Binding a loop-rich surface of an ant methyltransferase

A surface built largely from loops poses an awkward chemical problem: its exposed backbone groups and charged side chains are content in water, and a binder must replace the water it displaces with suitable partners. The target here was the protein-lysine N-methyltransferase ALC60_12581 from ants (Formicidae), possibly a single domain of it. All structures and binding changes described were predicted by a computational model, not observed in experiments.

Target sequence: MTERTGEELTSSELGTLEFWEYVYAQELDNFHDHGDVGEIWFGAANTRKVVRWIATKLDLNKESDKIIDVGCGNAMTLVELAREGFANLTGVDYSQKGIDLARIVLNDNNLPNVKIEICDILNNTLPHDFKVVHDKGTYDAISINPEDPMAKRQKYIENIYRILLPGGYFILTSCNWTKEELLKHFANR

Starting binder, a helical minibinder of 88 residues: MSLEERADEKLNELLEKALETRFSDPELYDKLVLQANRAASVQKNNPEKRRKRLEELKALHDEIEDPEIREKHQEMVDVLEEEIEAVR

Modelled complex:
Amino acid sequence: MTERTGEELTSSELGTLEFWEYVYAQELDNFHDHGDVGEIWFGAANTRKVVRWIATKLDLNKESDKIIDVGCGNAMTLVELAREGFANLTGVDYSQKGIDLARIVLNDNNLPNVKIEICDILNNTLPHDFKVVHDKGTYDAISINPEDPMAKRQKYIENIYRILLPGGYFILTSCNWTKEELLKHFANR
Amino acid sequence: MSLEERADEKLNELLEKALETRFSDPELYDKLVLQANRAASVQKNNPEKRRKRLEELKALHDEIEDPEIREKHQEMVDVLEEEIEAVR
């Protein structure tokens, strides 16, 4: 069937690498001029609430449990996680400009032990030992990429399941999907 | 509750209501997602950028026809204007 049925989102530039490279290039300049880490998508207070929830409601060992932030952008979620005492943090982003910004922000916060790596979550060799996988907006961006978003969503889901430990937690913040839609997407594995 | 927390709550409310339009008016939905997130997320140490992002969000007013979305948009603008006053 060639017609769109149901849950396919309209594509958007917000789902493209080109858009995010442009955003992070601007934020690098802003950081130099103002100490401004850039924009904290979905809100800084919302981010702190999620991080606080991870720290207080999940049964985690802050010293040893591995946490990865997928599409980490300016690394401010990782900064907040480190402030809660998590010692084993990784951030990945497919944008080199995003990674450059993340490194500068982390250095400014004296967090040299946070691992930062340029990585496309759709095509990666990440280890399979993360207790927590956090995503804020990266699944949304993949879902509106103009090139084959359904296949990309499926690949994303496969990779999340692969890198997550049994009994691990996947924490996703989304504005493009309802909770019911997300549950269907991730349950159909 | 802090002004930052209030702004984030209004962001959540606006985007949740706007989500209903993602298929019927995807261009407006994208603009709301972009501009609301930008306006809510600017760091306090960059007041010039914060004012610019707020004006960009306010500029969407005339494009919003749905009265419920207009109400949520205005509520968010109002909280962000309070935040600018409190920081100066």
């Amino acid at each position: 069937m060639t017609e769109r049925t149901g849950e396919e989102l309209t594509s958007s530039e917000l789902g493209t690498l080109e858009f995010w490279e442009y955003v992070y290039a601007q934020e690098l300049d802003n950081f130099h001029d103002h100490g401004d880490v850039g924009e904290i998508w979905f809100g800084a207070a919302n981010t702190r609430k999620v991080v606080r929830w991870i720290a207080t409601k999940l049964d985690l060992n802050k010293e040893s449990d591995k946490i990865i932030d997928v599409g980490c952008g300016n690394a401010m979620t990782l900064v907040e996680l480190a402030r809660e005492g998590f010692a084993n943090l990784t951030g990945v982003d497919y944008s080199q400009k995003g990674i450059d910004l993340a490194r500068i922000v982390l250095n400014d916060n004296n967090l040299p032990n946070v691992k930062i790596e340029i990585c496309d979550i759709l095509n990666n060799t990440l280890p399979h030992d993360f207790k927590v996988v956090h995503d804020k907006g990266t699944y949304d961006a993949i879902s509106i990429n103009p090139e084959d978003p359904m296949a990309k969503r499926q690949k994303y889901i496969e990779n999340i399941y692969r890198i997550l430990l049994p009994g691990g937690y996947f924490i996703l913040t989304s504005c493009n999907w309802t909770k019911e839609e997300l549950l269907k997407h991730f349950a159909n594995r | 509750m802090s002004l930052e927390e209030r702004a984030d709550e209004k962001l959540n409310e606006l985007l949740e209501k706007a989500l209903e339009t993602r298929f019927s008016d995807p261009e407006l939905y994208d603009k709301l997602v972009l501009q609301a997130n930008r306006a809510a997320s600017v760091q306090k140490n960059n007041p010039e950028k914060r004012r610019k992002r707020l004006e960009e969000l306010k500029a969407l007013h005339d494009e919003i026809e749905d009265p419920e979305i207009r109400e949520k948009h205005q509520e968010m603008v109002d909280v962000l204007e309070e935040e600018i006053e409190a920081v100066r």

Each mutant was made from, and compared with, the best design up to that point, called the baseline.

The first mutant combined E4V and S41L. In the binder's first helix, Glu4 had packed against target Ala45 and formed a salt bridge with Arg48. Binder loop residue Ser41 had lain against target Glu39 and Ile40, hydrogen-bonding to the Ile40 backbone. The pair rendered the binder less potent in the prediction. Val4 only grazed Arg48, Leu41 rested on Gly38 and Glu39 without those hydrogen bonds, and the binder loosened its hold on target Asn46. The lost polar pairings were a plausible cause, but neither substitution could be blamed individually.

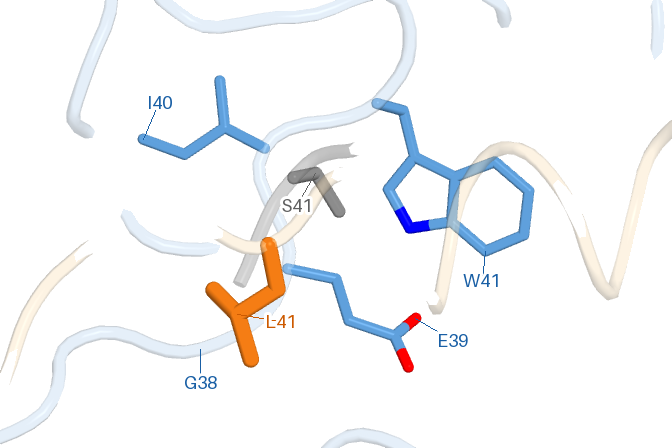
S41L beside target Gly38, Glu39, Ile40 and Trp41, with the old side chain gray, the new one orange and target residues blue. Dashes in these pictures mark polar contacts in a single prediction; the discussion ignores those that don't recur across predictions.

Y29L changed a tyrosine in the binder's second helix that had hydrogen-bonded to target Asn176 and the Cys175 backbone. Per the model, it probably lowered affinity sharply. No reliable bound arrangement emerged. Leucine is shorter and has no hydroxyl, so it presumably could not supply those bonds.

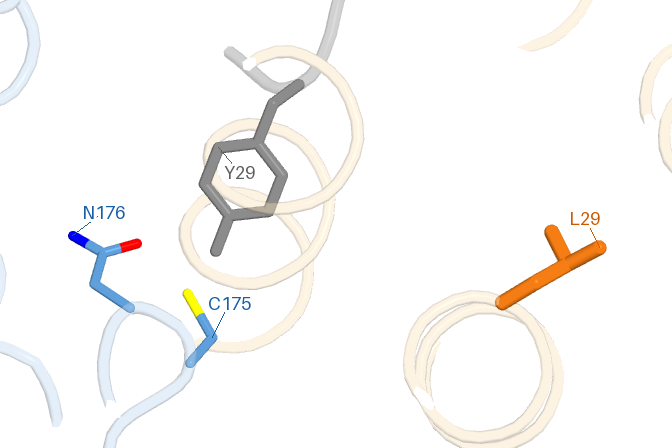
Y29L laid onto the earlier design's pose, near target Cys175 and Asn176.

R22K altered a first-helix arginine that had packed against target Leu9, hydrogen-bonded to the Asn176 backbone and formed a salt bridge with Glu181. Computed binding placed this mutant below the baseline. Lysine kept all those contacts, so they did not explain the decline. Arginine's broad guanidinium group may have bridged the partners with better geometry.

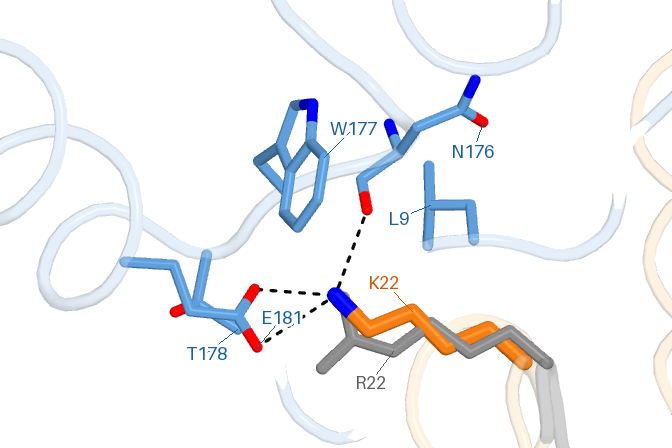
R22K among target Leu9, Asn176, Trp177, Thr178 and Glu181.

R22V put a short, branched hydrocarbon in place of the same arginine. Its predicted effect on binding was strongly negative. The model could not place the binder with confidence, plausibly because valine offered neither a charge for Glu181 nor a side-chain donor for Asn176.

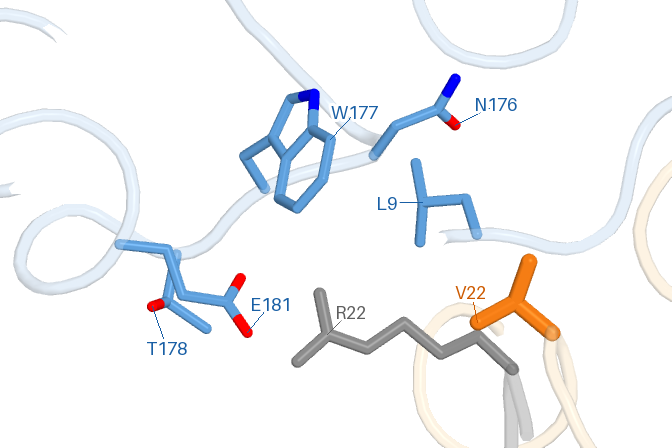
R22V with target Leu9, Asn176, Trp177, Thr178 and Glu181.

R22N tried a neutral amide at that position. It was predicted to render the binder far less potent, again with no dependable complex. Polarity alone seemed insufficient: taken together, the Arg22 mutants suggested a need for reach and positive charge, best supplied by arginine.

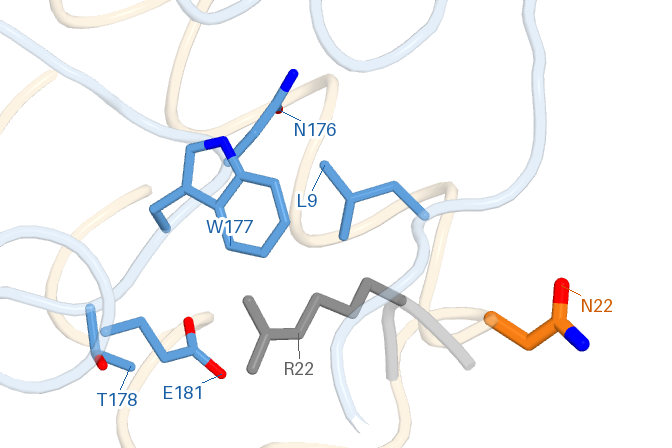
R22N laid onto the earlier design's pose, near target Leu9, Asn176 and Glu181.

N45L replaced a binder loop asparagine that had hydrogen-bonded to the backbone of target His34. According to the model, it probably boosted affinity, and it entered the baseline. Leu45 merely brushed His34 and Gly35, while several contacts elsewhere disappeared, including the bond from binder Tyr29 to target Asn176. The contacts did not account for the gain, though the original His34 bond was evidently dispensable.

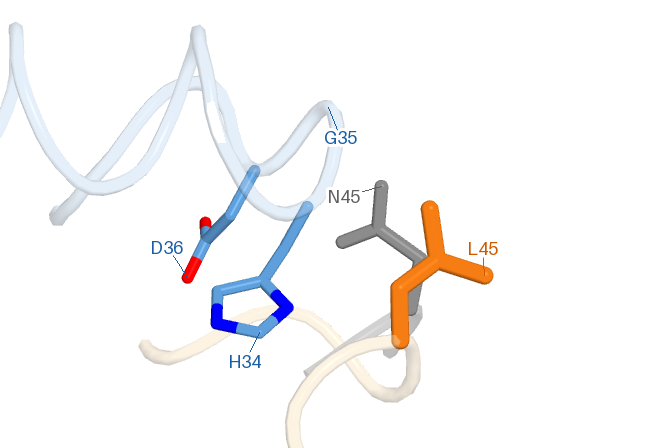
N45L beside target His34, Gly35 and Asp36.

Q43I changed a glutamine in the same loop that had rested against target Val37. The prediction put this mutant far below the baseline. Ile43 found no lasting partner, and although some hydrogen bonds formed elsewhere, those from binder Asn12 to target Asn46 and from binder Arg22 to target Asn176 vanished. Branching close to the backbone may have reshaped the loop and shifted the whole binder.

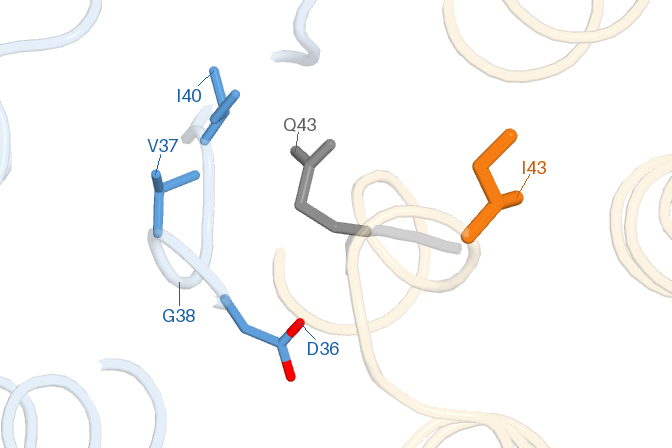
Q43I near target Asp36, Val37, Gly38 and Ile40.

E4K and E5Q came together in the first helix, where Glu4 had paired with target Arg48 and Glu5 had only skimmed Ala45. Their computed effect on binding was strongly negative. Lys4 just reached Ala44, and Gln5 remained marginal. Swapping a salt bridge for like charges near Arg48 was the likeliest cause, consistent with the earlier mutant lacking Glu4, although neither tested that position alone.

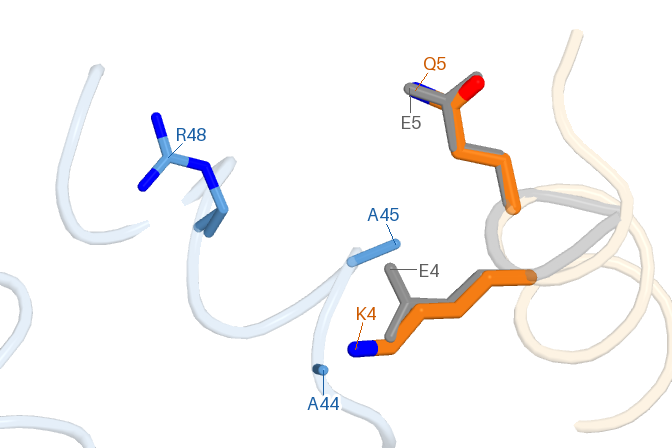
E4K and E5Q near target Ala44, Ala45 and Arg48.

L19F replaced a first-helix leucine that had packed against target Asn176. It rendered the binder much less potent in the model, which found no convincing way to seat it. A rigid aromatic ring may have fitted poorly against this stretch of target loop.

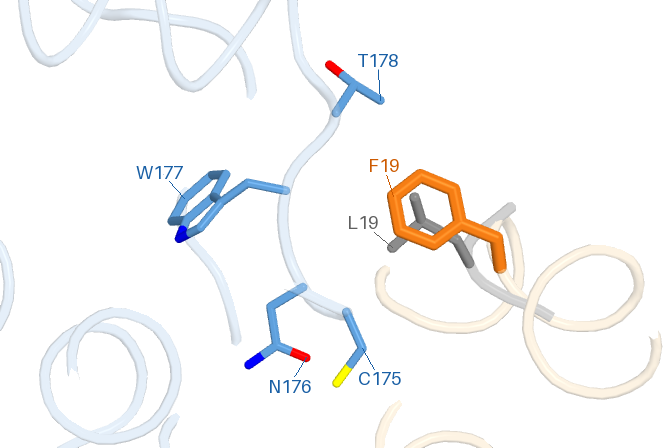
L19F beside target Cys175, Asn176, Trp177 and Thr178.

The next mutant combined K44Y and K49R. Lys44, in the binder's loop, had lacked a consistent partner, and Lys49, in the third helix, had made only glancing contact with target Asn30 and Glu39. Per the model, the pair probably raised affinity, and both joined the baseline. Tyr44 packed against target Val37, Ile40, Ala44 and Met76 and hydrogen-bonded to Arg48. Arg49 lay against Asn30 and formed salt bridges with Glu27, Asp36 and Glu39. A ring covering a hydrophobic patch and a guanidinium group amid carboxylates both made chemical sense, but their contributions could not be separated.

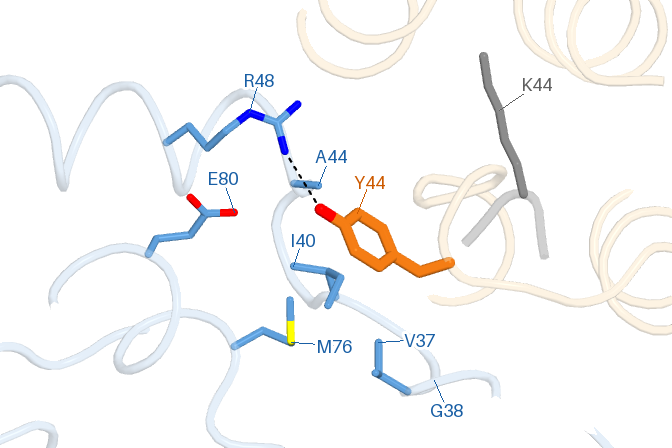
K44Y with the old binder laid onto the new pose, among target Val37, Ile40, Ala44, Arg48 and Met76.

L19R returned to the leucine resting on target Asn176. Predicted binding placed this mutant above the baseline, which it replaced. Arg19 hydrogen-bonded to the Cys175 backbone and extended along Asn176, Trp177 and Thr178. Binder Leu15 also settled against Cys175, and binder Tyr29 regained its bond to Asn176. Given the phenylalanine result, the position seemed to reward a flexible chain with a hydrogen-bonding tip more than bulk itself.

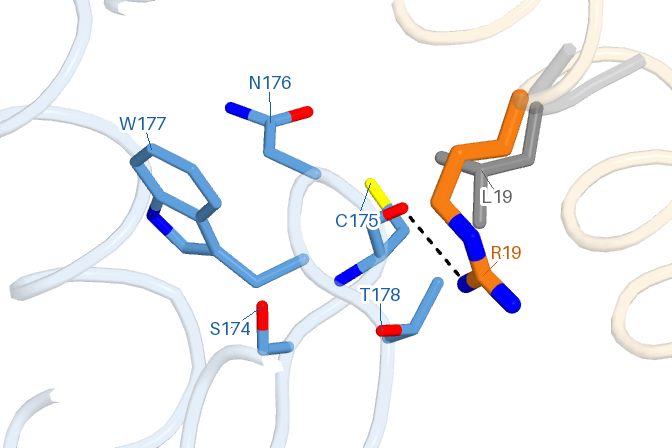
L19R alongside target Ser174, Cys175, Asn176, Trp177 and Thr178.

R53H changed a third-helix arginine that had formed a salt bridge with target Glu39. Its modelled effect on binding was about neutral, so Arg53 stayed. His53 scarcely reached Glu39, but binder Arg38 and Arg49 also served that carboxylate, perhaps making the lost bridge redundant.

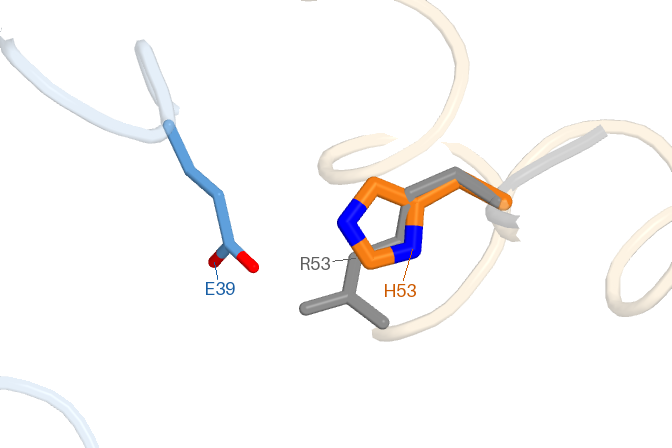
R53H near target Glu39.

N37F and R49L were made together. Asn37, in the second helix, had packed against target Trp41 and hydrogen-bonded to the Phe42 backbone, while Arg49 had touched Asn30 and paired with Glu27 and Glu39. The combination was predicted to render the binder far less potent, and no trustworthy complex resulted. Both hydrophobic replacements would have left polar target groups without their partners, so either could have been responsible.

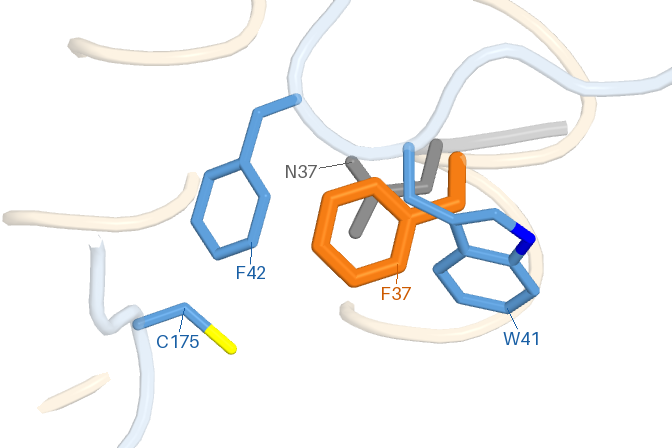
N37F beside target Trp41, Phe42 and Cys175.

N12E altered a first-helix asparagine that had hydrogen-bonded to target Asn46. According to the model, it probably left affinity much the same, and it was not kept. Glu12 preserved the bond and added some packing against Asn46, suggesting that either an amide or a carboxylate could serve.

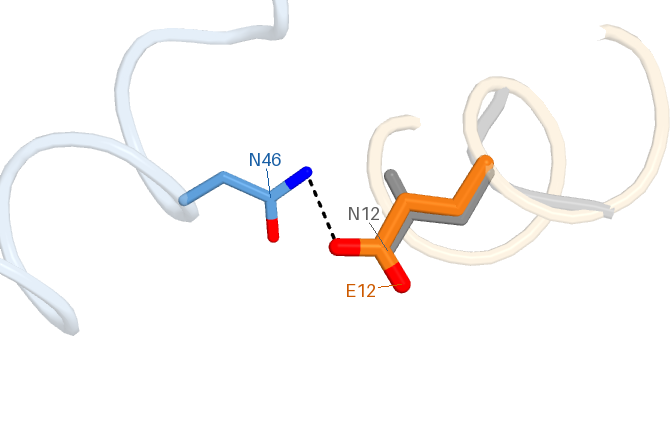
N12E next to target Asn46.

D8N neutralized a first-helix aspartate that had packed against target Gly43, Ala45 and Asn46 and hydrogen-bonded to the backbone from Ala44 to Asn46. Computed binding put it roughly level with the baseline, so Asp8 remained. Asn8 kept the packing and traded the Ala44 bond for one to Phe42, while binder Asn12 lost its bond to Asn46. Size and hydrogen bonding apparently mattered more here than charge.

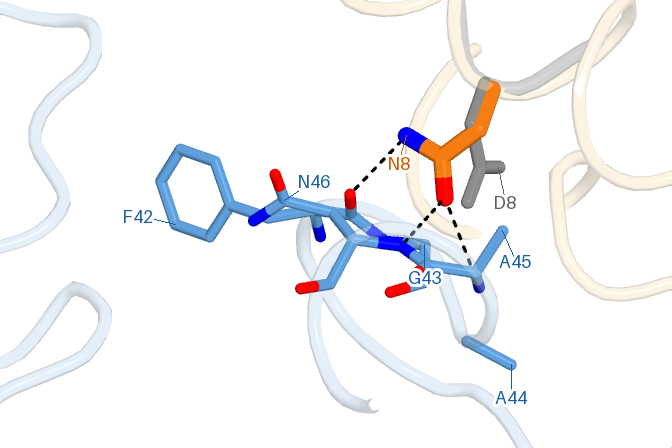
D8N against target Phe42, Gly43, Ala44, Ala45 and Asn46.

The best design overall carried L19R, K44Y, N45L and K49R. It was predicted to bind far better than the starting design, with a confidently modelled interface.

Final binder: MSLEERADEKLNELLEKARETRFSDPELYDKLVLQANRAASVQYLNPERRRKRLEELKALHDEIEDPEIREKHQEMVDVLEEEIEAVR

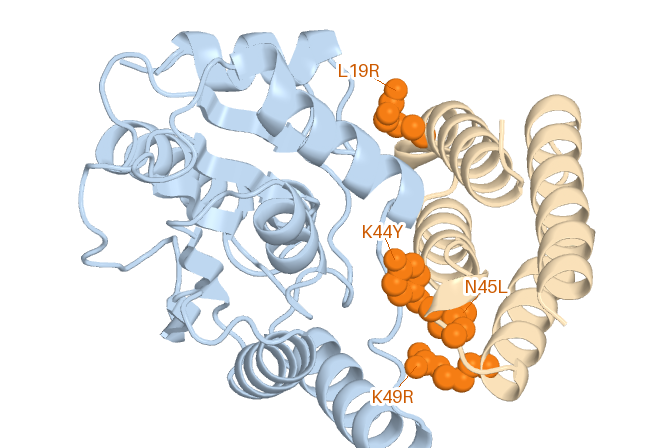
The final complex, with the target pale blue, the binder pale orange and side chains that differ from the start shown as orange spheres.

The predictions favored long hydrogen-bond donors against the target's loop from Cys175 to Thr178: binder Arg19, Tyr29 and Arg22, the last also reaching Glu181. On the evidence of paired substitutions, they favored Tyr44 over target Val37 and Ile40, Arg49 beside Glu27 and Glu39, an acidic residue at position 4 facing Arg48, and polar Asn37 and Ser41 against the target's backbone. Leucine was preferred to asparagine at binder position 45, for unclear reasons, while positions 8, 12 and 53 tolerated the polar alternatives tried. The predictions argued against shortening Arg22, placing phenylalanine at 19, leucine at 29 or isoleucine at 43, and, more tentatively, putting a positive charge at 4 or hydrophobic side chains at 37 and 49 together.